Engineer: The target is phosphohistidine phosphatase SixA from Pseudomonadota: MDLILWRHADAVDSSPDHLRPLSAKGVDQATRVANWLKLSLPQQHYRLIVSPALRTQSTARALSEHFETNRLLAVGGSAEDIIKASQWPHSPLPVIIVGHQPTLGQVASLLIAGQKDSWSIKKGAIWWLTYRERRDSPQVVLRAVLNPDMV

The starting minibinder is: MSEEEKLIEKAKDLAIQLRGPDEILAAFVVEINGKEYAIVVFEKDGKRYVMYFLVKDGELVLDKFKEVKQ

A model of the two together, with the target as the first chain:
Amino acid sequence: MDLILWRHADAVDSSPDHLRPLSAKGVDQATRVANWLKLSLPQQHYRLIVSPALRTQSTARALSEHFETNRLLAVGGSAEDIIKASQWPHSPLPVIIVGHQPTLGQVASLLIAGQKDSWSIKKGAIWWLTYRERRDSPQVVLRAVLNPDMV
Amino acid sequence: MSEEEKLIEKAKDLAIQLRGPDEILAAFVVEINGKEYAIVVFEKDGKRYVMYFLVKDGELVLDKFKEVKQ
Repeated sequence: MDLILWRHADAVDSSPDHLRPLSAKGVDQATRVANWLKLSLPQQHYRLIVSPALRTQSTARALSEHFETNRLLAVGGSAEDIIKASQWPHSPLPVIIVGHQPTLGQVASLLIAGQKDSWSIKKGAIWWLTYRERRDSPQVVLRAVLNPDMV
Repeated sequence: MSEEEKLIEKAKDLAIQLRGPDEILAAFVVEINGKEYAIVVFEKDGKRYVMYFLVKDGELVLDKFKEVKQ
């Protein structure tokens, strides 16, 4: 199974929080990462699950107009709910989660290191995790960390 | 080679020297509570381990090393 954690791109510092739009920098970040994802994934052969916040919705639209919105991915949500929503470790399709810190960093630390930590994920960045079994032993491999300025 | 890429390579080399992993599963740089870490996750003898290296003045200091239990 492939799980892609995608932090929303840079957003304007405005009110109300859930309506903060992407900045011009954030639009560029989302576009660059989305273009890389389009080259790395079969078209429309993934689940894209997105927080209801405008900044996460706008980030995801750089990749696809078609995605699921899930309120459990909103600011203040839990890492455990994100993991459950992704169907980790068994999904038939790659799953892309577009969400927020600190929750995405907590998902990464739980799955990779076995304990919840406040690992930094940069705005607009992805963390690509792969679950595999070798000789009945579960493995979690970090396939890629892609920051927007790398592309 | 970026500064981050250099830190990652140093961290992997240290993990190899200290424990001789069978496979490196992840190596990356993160910030945790204002402190910069290079983290290496590896497998040895069917077990998964994590090493946390604190980044201080461009140097790596082993801060935490533990088995990851599933």

Analyst: Every structure and effect discussed here is a computed prediction, not a measurement.

Engineer: Does Leu25 to Arg, in the binder's first strand, improve predicted affinity for the target?

Analyst: No, predicted affinity drops sharply. Leu25 packs against the target's Val141 and makes a backbone-to-backbone hydrogen bond with its Leu142. With arginine, the binder has no reliable placement at all. A long, charged side chain probably suits this hydrophobic contact poorly. The starting design stays as the incumbent, the best so far.

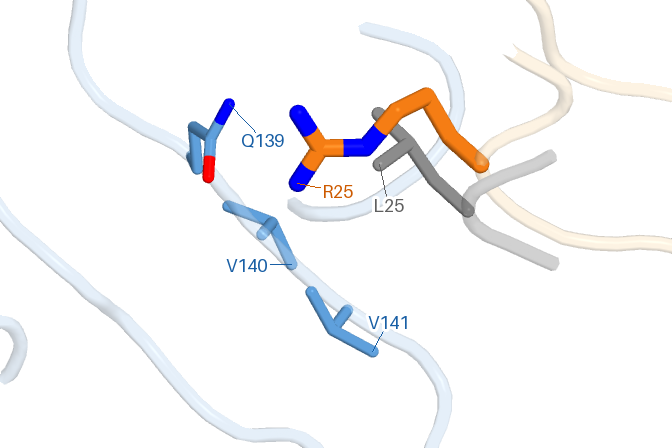
Leu25 to Arg, with the old side chain in gray, the new one in orange, and the target's Gln139, Val140 and Val141 in blue. Only one of the repeated predictions is pictured each time, with dashes for its possible hydrogen bonds; the description keeps to bonds found in a majority of the models.

Engineer: Is complex formation favoured or disfavoured by Leu25 to Tyr?

Analyst: Disfavoured, in the prediction. Tyrosine packs against and hydrogen-bonds to the target's Gln139, but gives up Val141 and the backbone bond to Leu142. Other contacts shift too, with the binder's Val41 leaving the target's Ile112. The new bond apparently cannot make up for the disturbance.

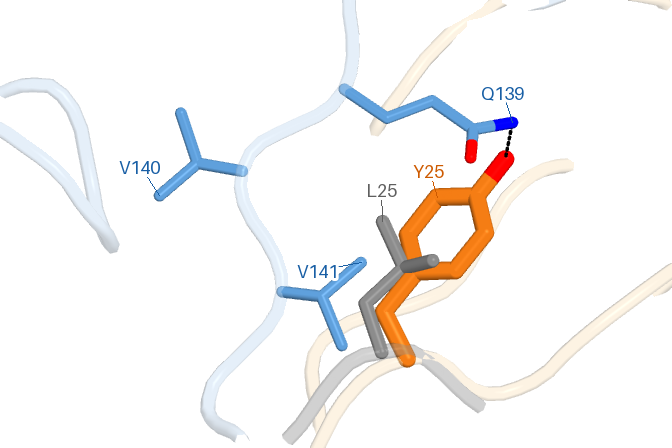
Leu25 to Tyr, beside the target's Gln139, Val140 and Val141.

Engineer: Does Leu25 to Phe favour binding or disfavour it?

Analyst: It is predicted to disfavour it. Phenylalanine also lies against the target's Gln139 and loses the hold on Val141 and Leu142. Since it lacks tyrosine's hydroxyl, that group is unlikely to be the problem. Hydrophobicity alone seems insufficient, and leucine's shape may matter.

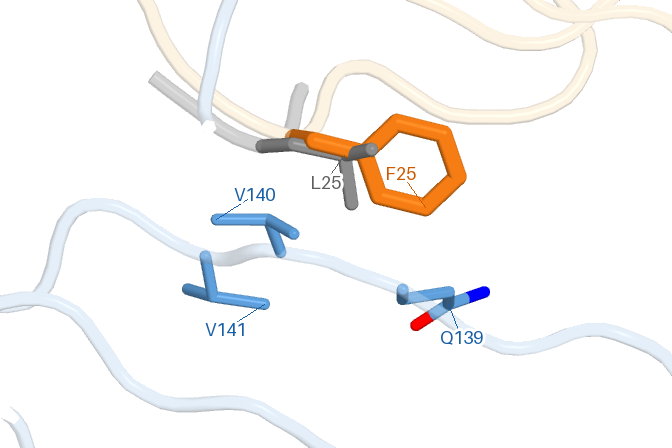
Leu25 to Phe, near Gln139, Val140 and Val141 of the target.

Engineer: How would you tag Val68 to Ile, in the binder's C-terminal loop: better, worse or tie?

Analyst: Better, as modelled, and it becomes the incumbent. Both residues pack against the target's Ala113, while the binder's Arg48 loses its contacts with the target's Leu111 and Val140. No new contact explains the gain. Isoleucine keeps valine's branch near the backbone and adds a carbon, so it may simply fit more snugly.

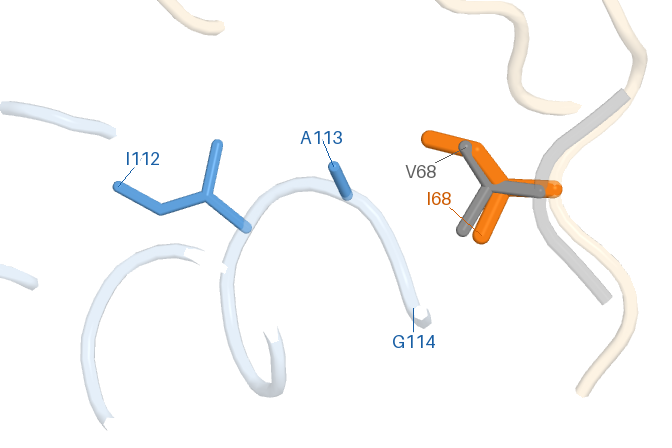
Val68 to Ile, with the target's Ile112, Ala113 and Gly114.

Engineer: Judge Glu43 to Arg, in the binder's second strand: does binding drop?

Analyst: Yes, predicted binding drops. Glutamate hydrogen-bonds to the target's Gln139, whereas arginine only grazes Gln139 and Ser137. The larger side chain may be hard to accommodate, and its positive charge may be unwelcome along a stretch of target that carries Arg132 and Arg134.

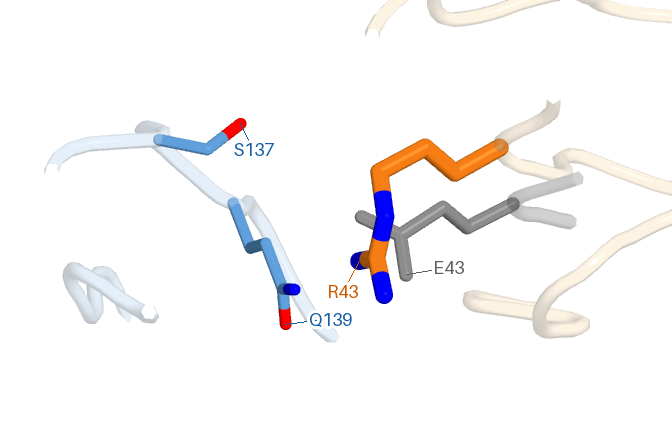
Glu43 to Arg, next to the target's Ser137 and Gln139.

Engineer: Is the Leu25 to Gln variant an improvement or a regression over the incumbent?

Analyst: A predicted regression. Glutamine rests against the target's Gln139, the backbone bond to Leu142 disappears, and the binder's neighbouring Ala26 loses Leu142 as well. The aromatic replacements break the same bond, which suggests that leucine's side chain helps hold the backbone in position to pair with the target's strand.

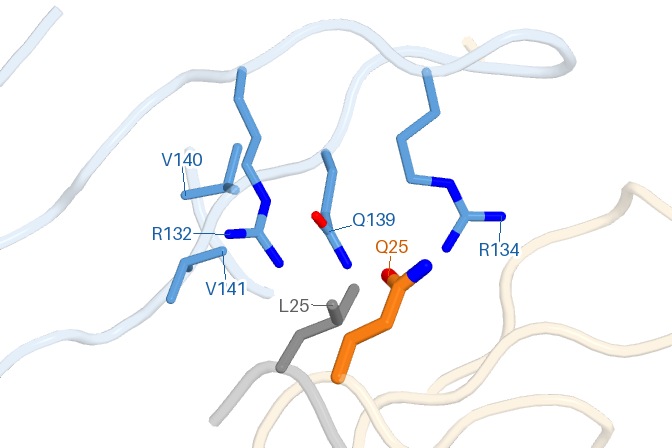
Leu25 to Gln, among the target's Arg132, Arg134, Gln139, Val140 and Val141.

Engineer: What does Tyr52 to Ile, in the binder's third strand, do to affinity?

Analyst: Predicted affinity falls steeply, and no dependable binding arrangement emerges. Tyrosine hydrogen-bonds to Asp117 in a loop of the target. Isoleucine is shorter and has neither the ring nor the hydroxyl, so the loss could reflect reach, shape or hydrogen bonding.

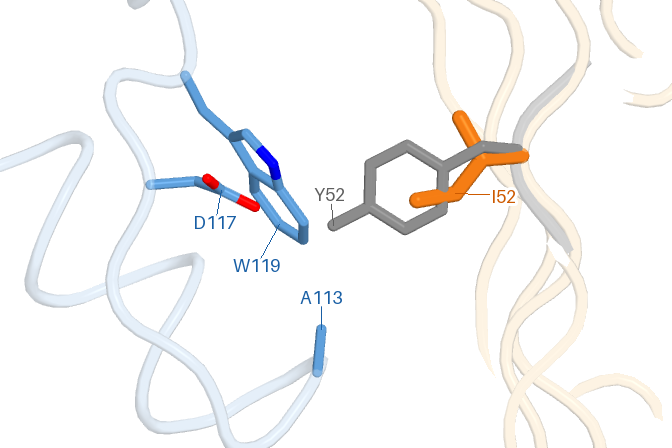
Tyr52 to Ile, with the variant laid onto the earlier design's pose near the target's Ala113, Asp117 and Trp119.

Engineer: Does Ile68 to Met make complex formation more or less favourable?

Analyst: Less favourable, by the prediction, so isoleucine stays. Methionine still packs against the target's Ala113, but the binder's Tyr52 loses its bond to the target's Asp117. A flexible, unbranched chain may seat this part of the binder less firmly.

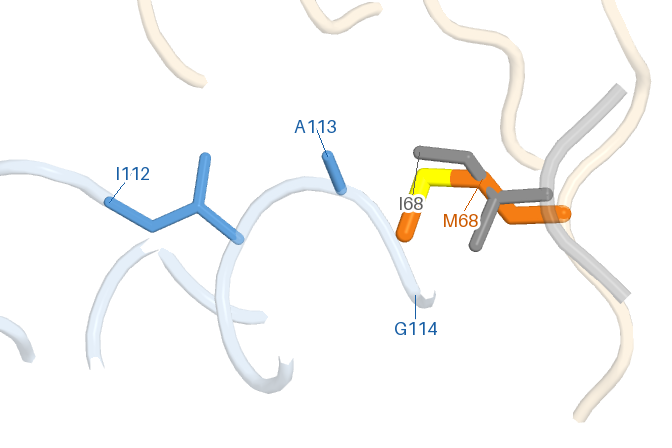
Ile68 to Met, beside the target's Ile112, Ala113 and Gly114.

Engineer: Does Glu31 to Ser, in the binder's first strand, favour or disfavour binding?

Analyst: Neither, the prediction suggests. This position hydrogen-bonds to the target's Ser120 through its backbone, and serine does so just as glutamate does. The side chain's length and charge seem to matter little here. With no gain, the incumbent keeps Glu31.

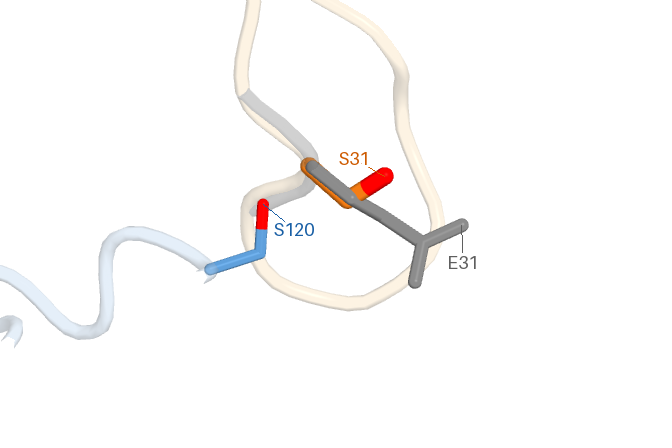
Glu31 to Ser, alongside the target's Ser120.

Engineer: Better, worse or tie for Val30 to His, on the same strand?

Analyst: Far worse, as computed. Valine packs against the target's Trp119 and Trp127, and with histidine the binder finds no convincing position on the target. A compact hydrophobic side chain suits those broad aromatic surfaces, while a bigger, more polar ring probably crowds them or buries nitrogens that lack partners.

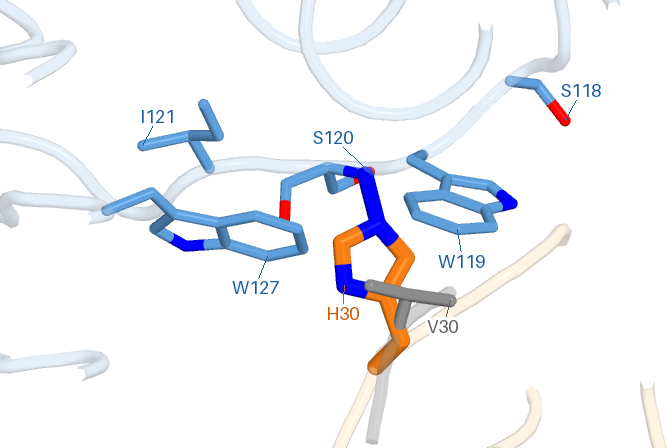
Val30 to His, with the target's Ser118, Trp119, Ser120, Ile121 and Trp127.

Engineer: Does binding drop with Glu23 to Asp, near the beginning of that strand?

Analyst: Yes, it is predicted to drop. Glutamate forms salt bridges with the target's Arg132 and Arg134, but aspartate keeps only Arg134. The charge is unchanged and the side chain is a carbon shorter, so reach is the likely issue.

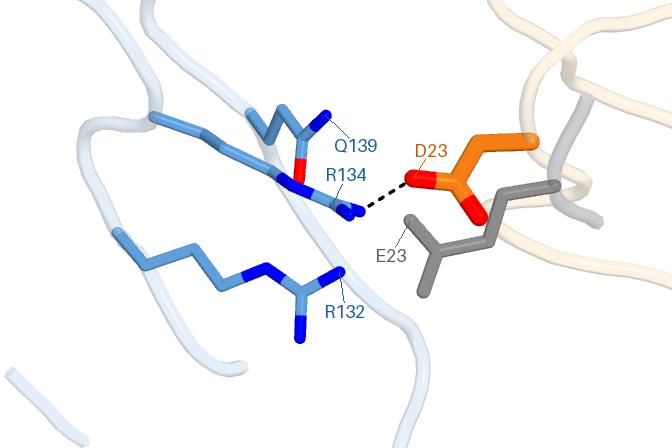
Glu23 to Asp, near the target's Arg132, Arg134 and Gln139.

Engineer: Is the binder's Tyr52 to Met an improvement or a regression?

Analyst: A regression in the model, though milder than with isoleucine. The bond to the target's Asp117 goes, and methionine makes no consistent contact with the target. Both nonpolar replacements fall short, which points to a need for tyrosine's hydroxyl, its rigid ring, or both.

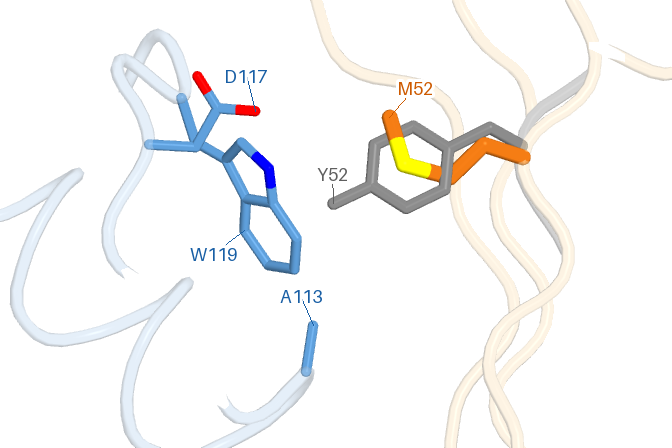
Tyr52 to Met, with Ala113, Asp117 and Trp119 of the target.

Engineer: Does the binder's Glu43 to Ala improve affinity?

Analyst: Yes, predicted affinity improves greatly, and this variant is the new incumbent. Alanine gives up the hydrogen bond to the target's Gln139 and hardly reaches it. However, the backbone of the binder's Gly46 now bonds to the target's Ser137, and the binder's Arg48 bonds to the backbone of the target's Pro138.

A small side chain plausibly lets the neighbouring loop settle closer, which also fits the poorer result with bulky arginine. The original bond to Gln139 is evidently dispensable.

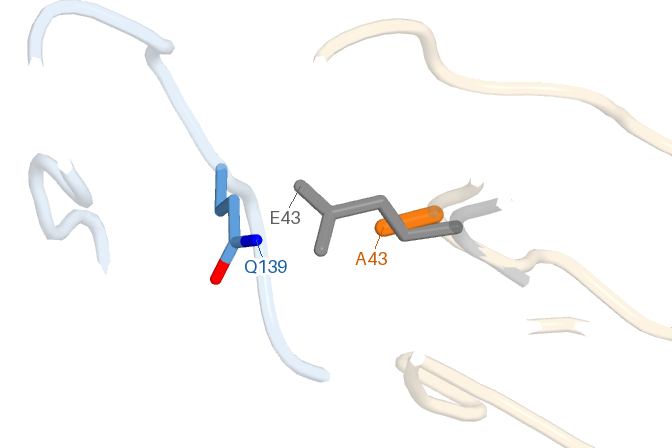
Glu43 to Ala, opposite the target's Gln139.

Engineer: Is complex formation favoured or disfavoured by Lys66 to Arg, in the binder's fourth strand?

Analyst: Favoured, according to the prediction, so the mutation joins Ile68 and Ala43 in the incumbent. Lysine hydrogen-bonds to the target's Gln115. Arginine packs against Gln115 instead and bonds to the backbone of Ala113, although the binder's Phe28 loses contact with the target's Ile112. The charge stays the same, so the gain probably comes from arginine's longer reach and flat tip, which can pack and donate hydrogen bonds at once.

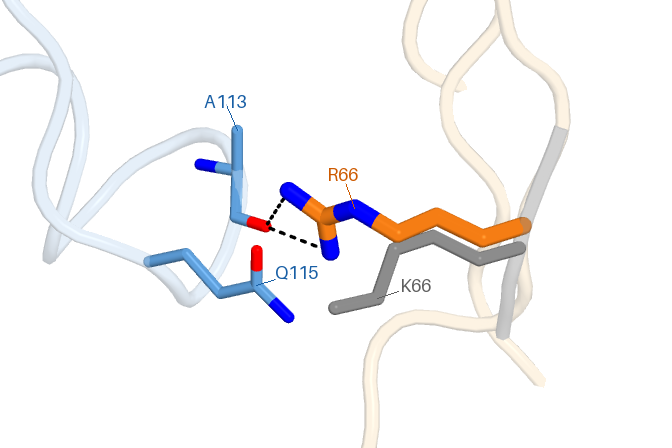
Lys66 to Arg, with the target's Ala113 and Gln115.

Engineer: With Ala43 and Arg66 in place, does Ile68 to Met favour binding or disfavour it?

Analyst: It disfavours predicted binding here too. Methionine keeps the contact with the target's Ala113, and the binder's Phe28 even regains the target's Ile112, so the contacts do not explain the decline. The same outcome in both settings suggests a preference for isoleucine's branched shape.

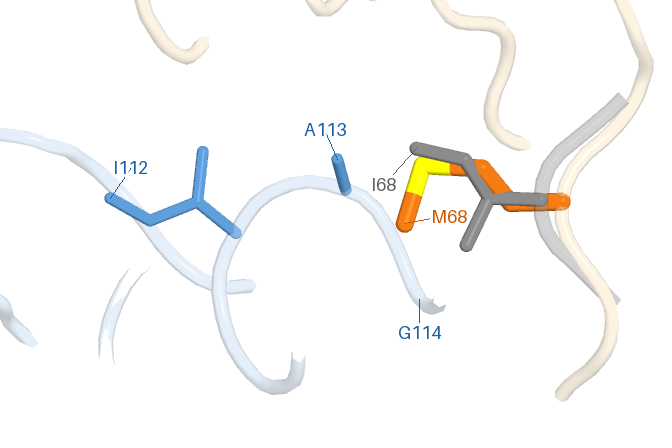
Ile68 to Met in the design carrying Ala43 and Arg66, near the target's Ile112, Ala113 and Gly114.

Engineer: Which tag fits Ile39 to Leu, in the binder's second strand: better, worse or tie?

Analyst: A predicted tie, and Ile39 stays. Either residue packs against the target's Trp119, and the binder's Phe28 picks up the target's Ile112 with no clear benefit. This spot seems to tolerate a change in branching when size and hydrophobicity are preserved.

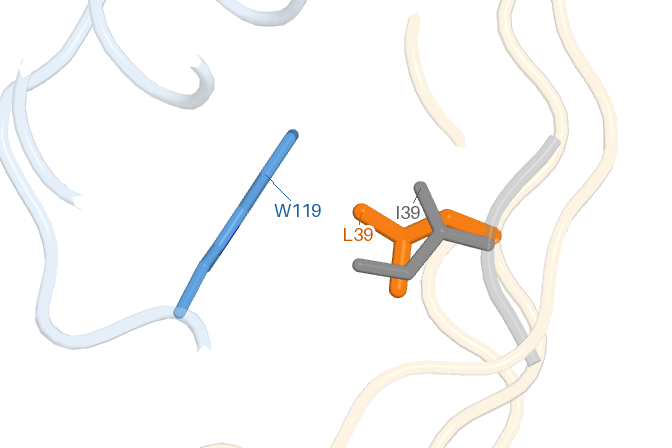
Ile39 to Leu, against the target's Trp119.

Engineer: Which design is best overall?

Analyst: The one carrying Glu43 to Ala, Lys66 to Arg and Val68 to Ile. It is predicted to bind far better than the starting design, with a confidently modelled interface. Its sequence is: MSEEEKLIEKAKDLAIQLRGPDEILAAFVVEINGKEYAIVVFAKDGKRYVMYFLVKDGELVLDKFREIKQ

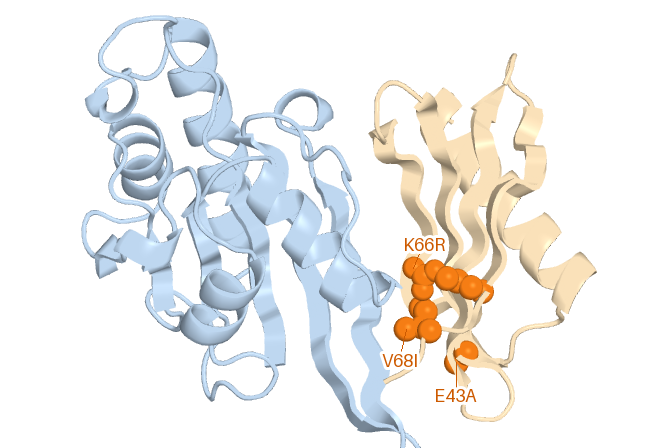
The whole final complex, with the target in pale blue, the binder in pale orange, and the side chains that differ from the start as orange spheres.

Engineer: What does this target want from a binder?

Analyst: The predictions favour a first strand anchored by backbone bonds, from the binder's Leu25 to the target's Leu142 and from its Glu31 to the target's Ser120. Leucine is preferred at 25, while 31 also accepts serine. Hydrophobic side chains cover the target's Trp119, Trp127 and Leu142. Among these, Val30 appears to need to stay compact and nonpolar, and 39 takes isoleucine or leucine. The binder's Ala26, Phe28 and Ile32 contribute too, but are untested.

Around that core, the predictions favour glutamate at 23, long enough to reach the target's Arg132, and tyrosine at 52, which in the final design bonds to the target's Trp119 instead of Asp117. They also favour a small residue at 43, and arginine at 66 and isoleucine at 68 against the target's Ala113.

On this computed evidence, avoid arginine, glutamine, tyrosine or phenylalanine at 25, histidine at 30, a shorter acid at 23, long charged side chains at 43, isoleucine or methionine at 52, and methionine at 68.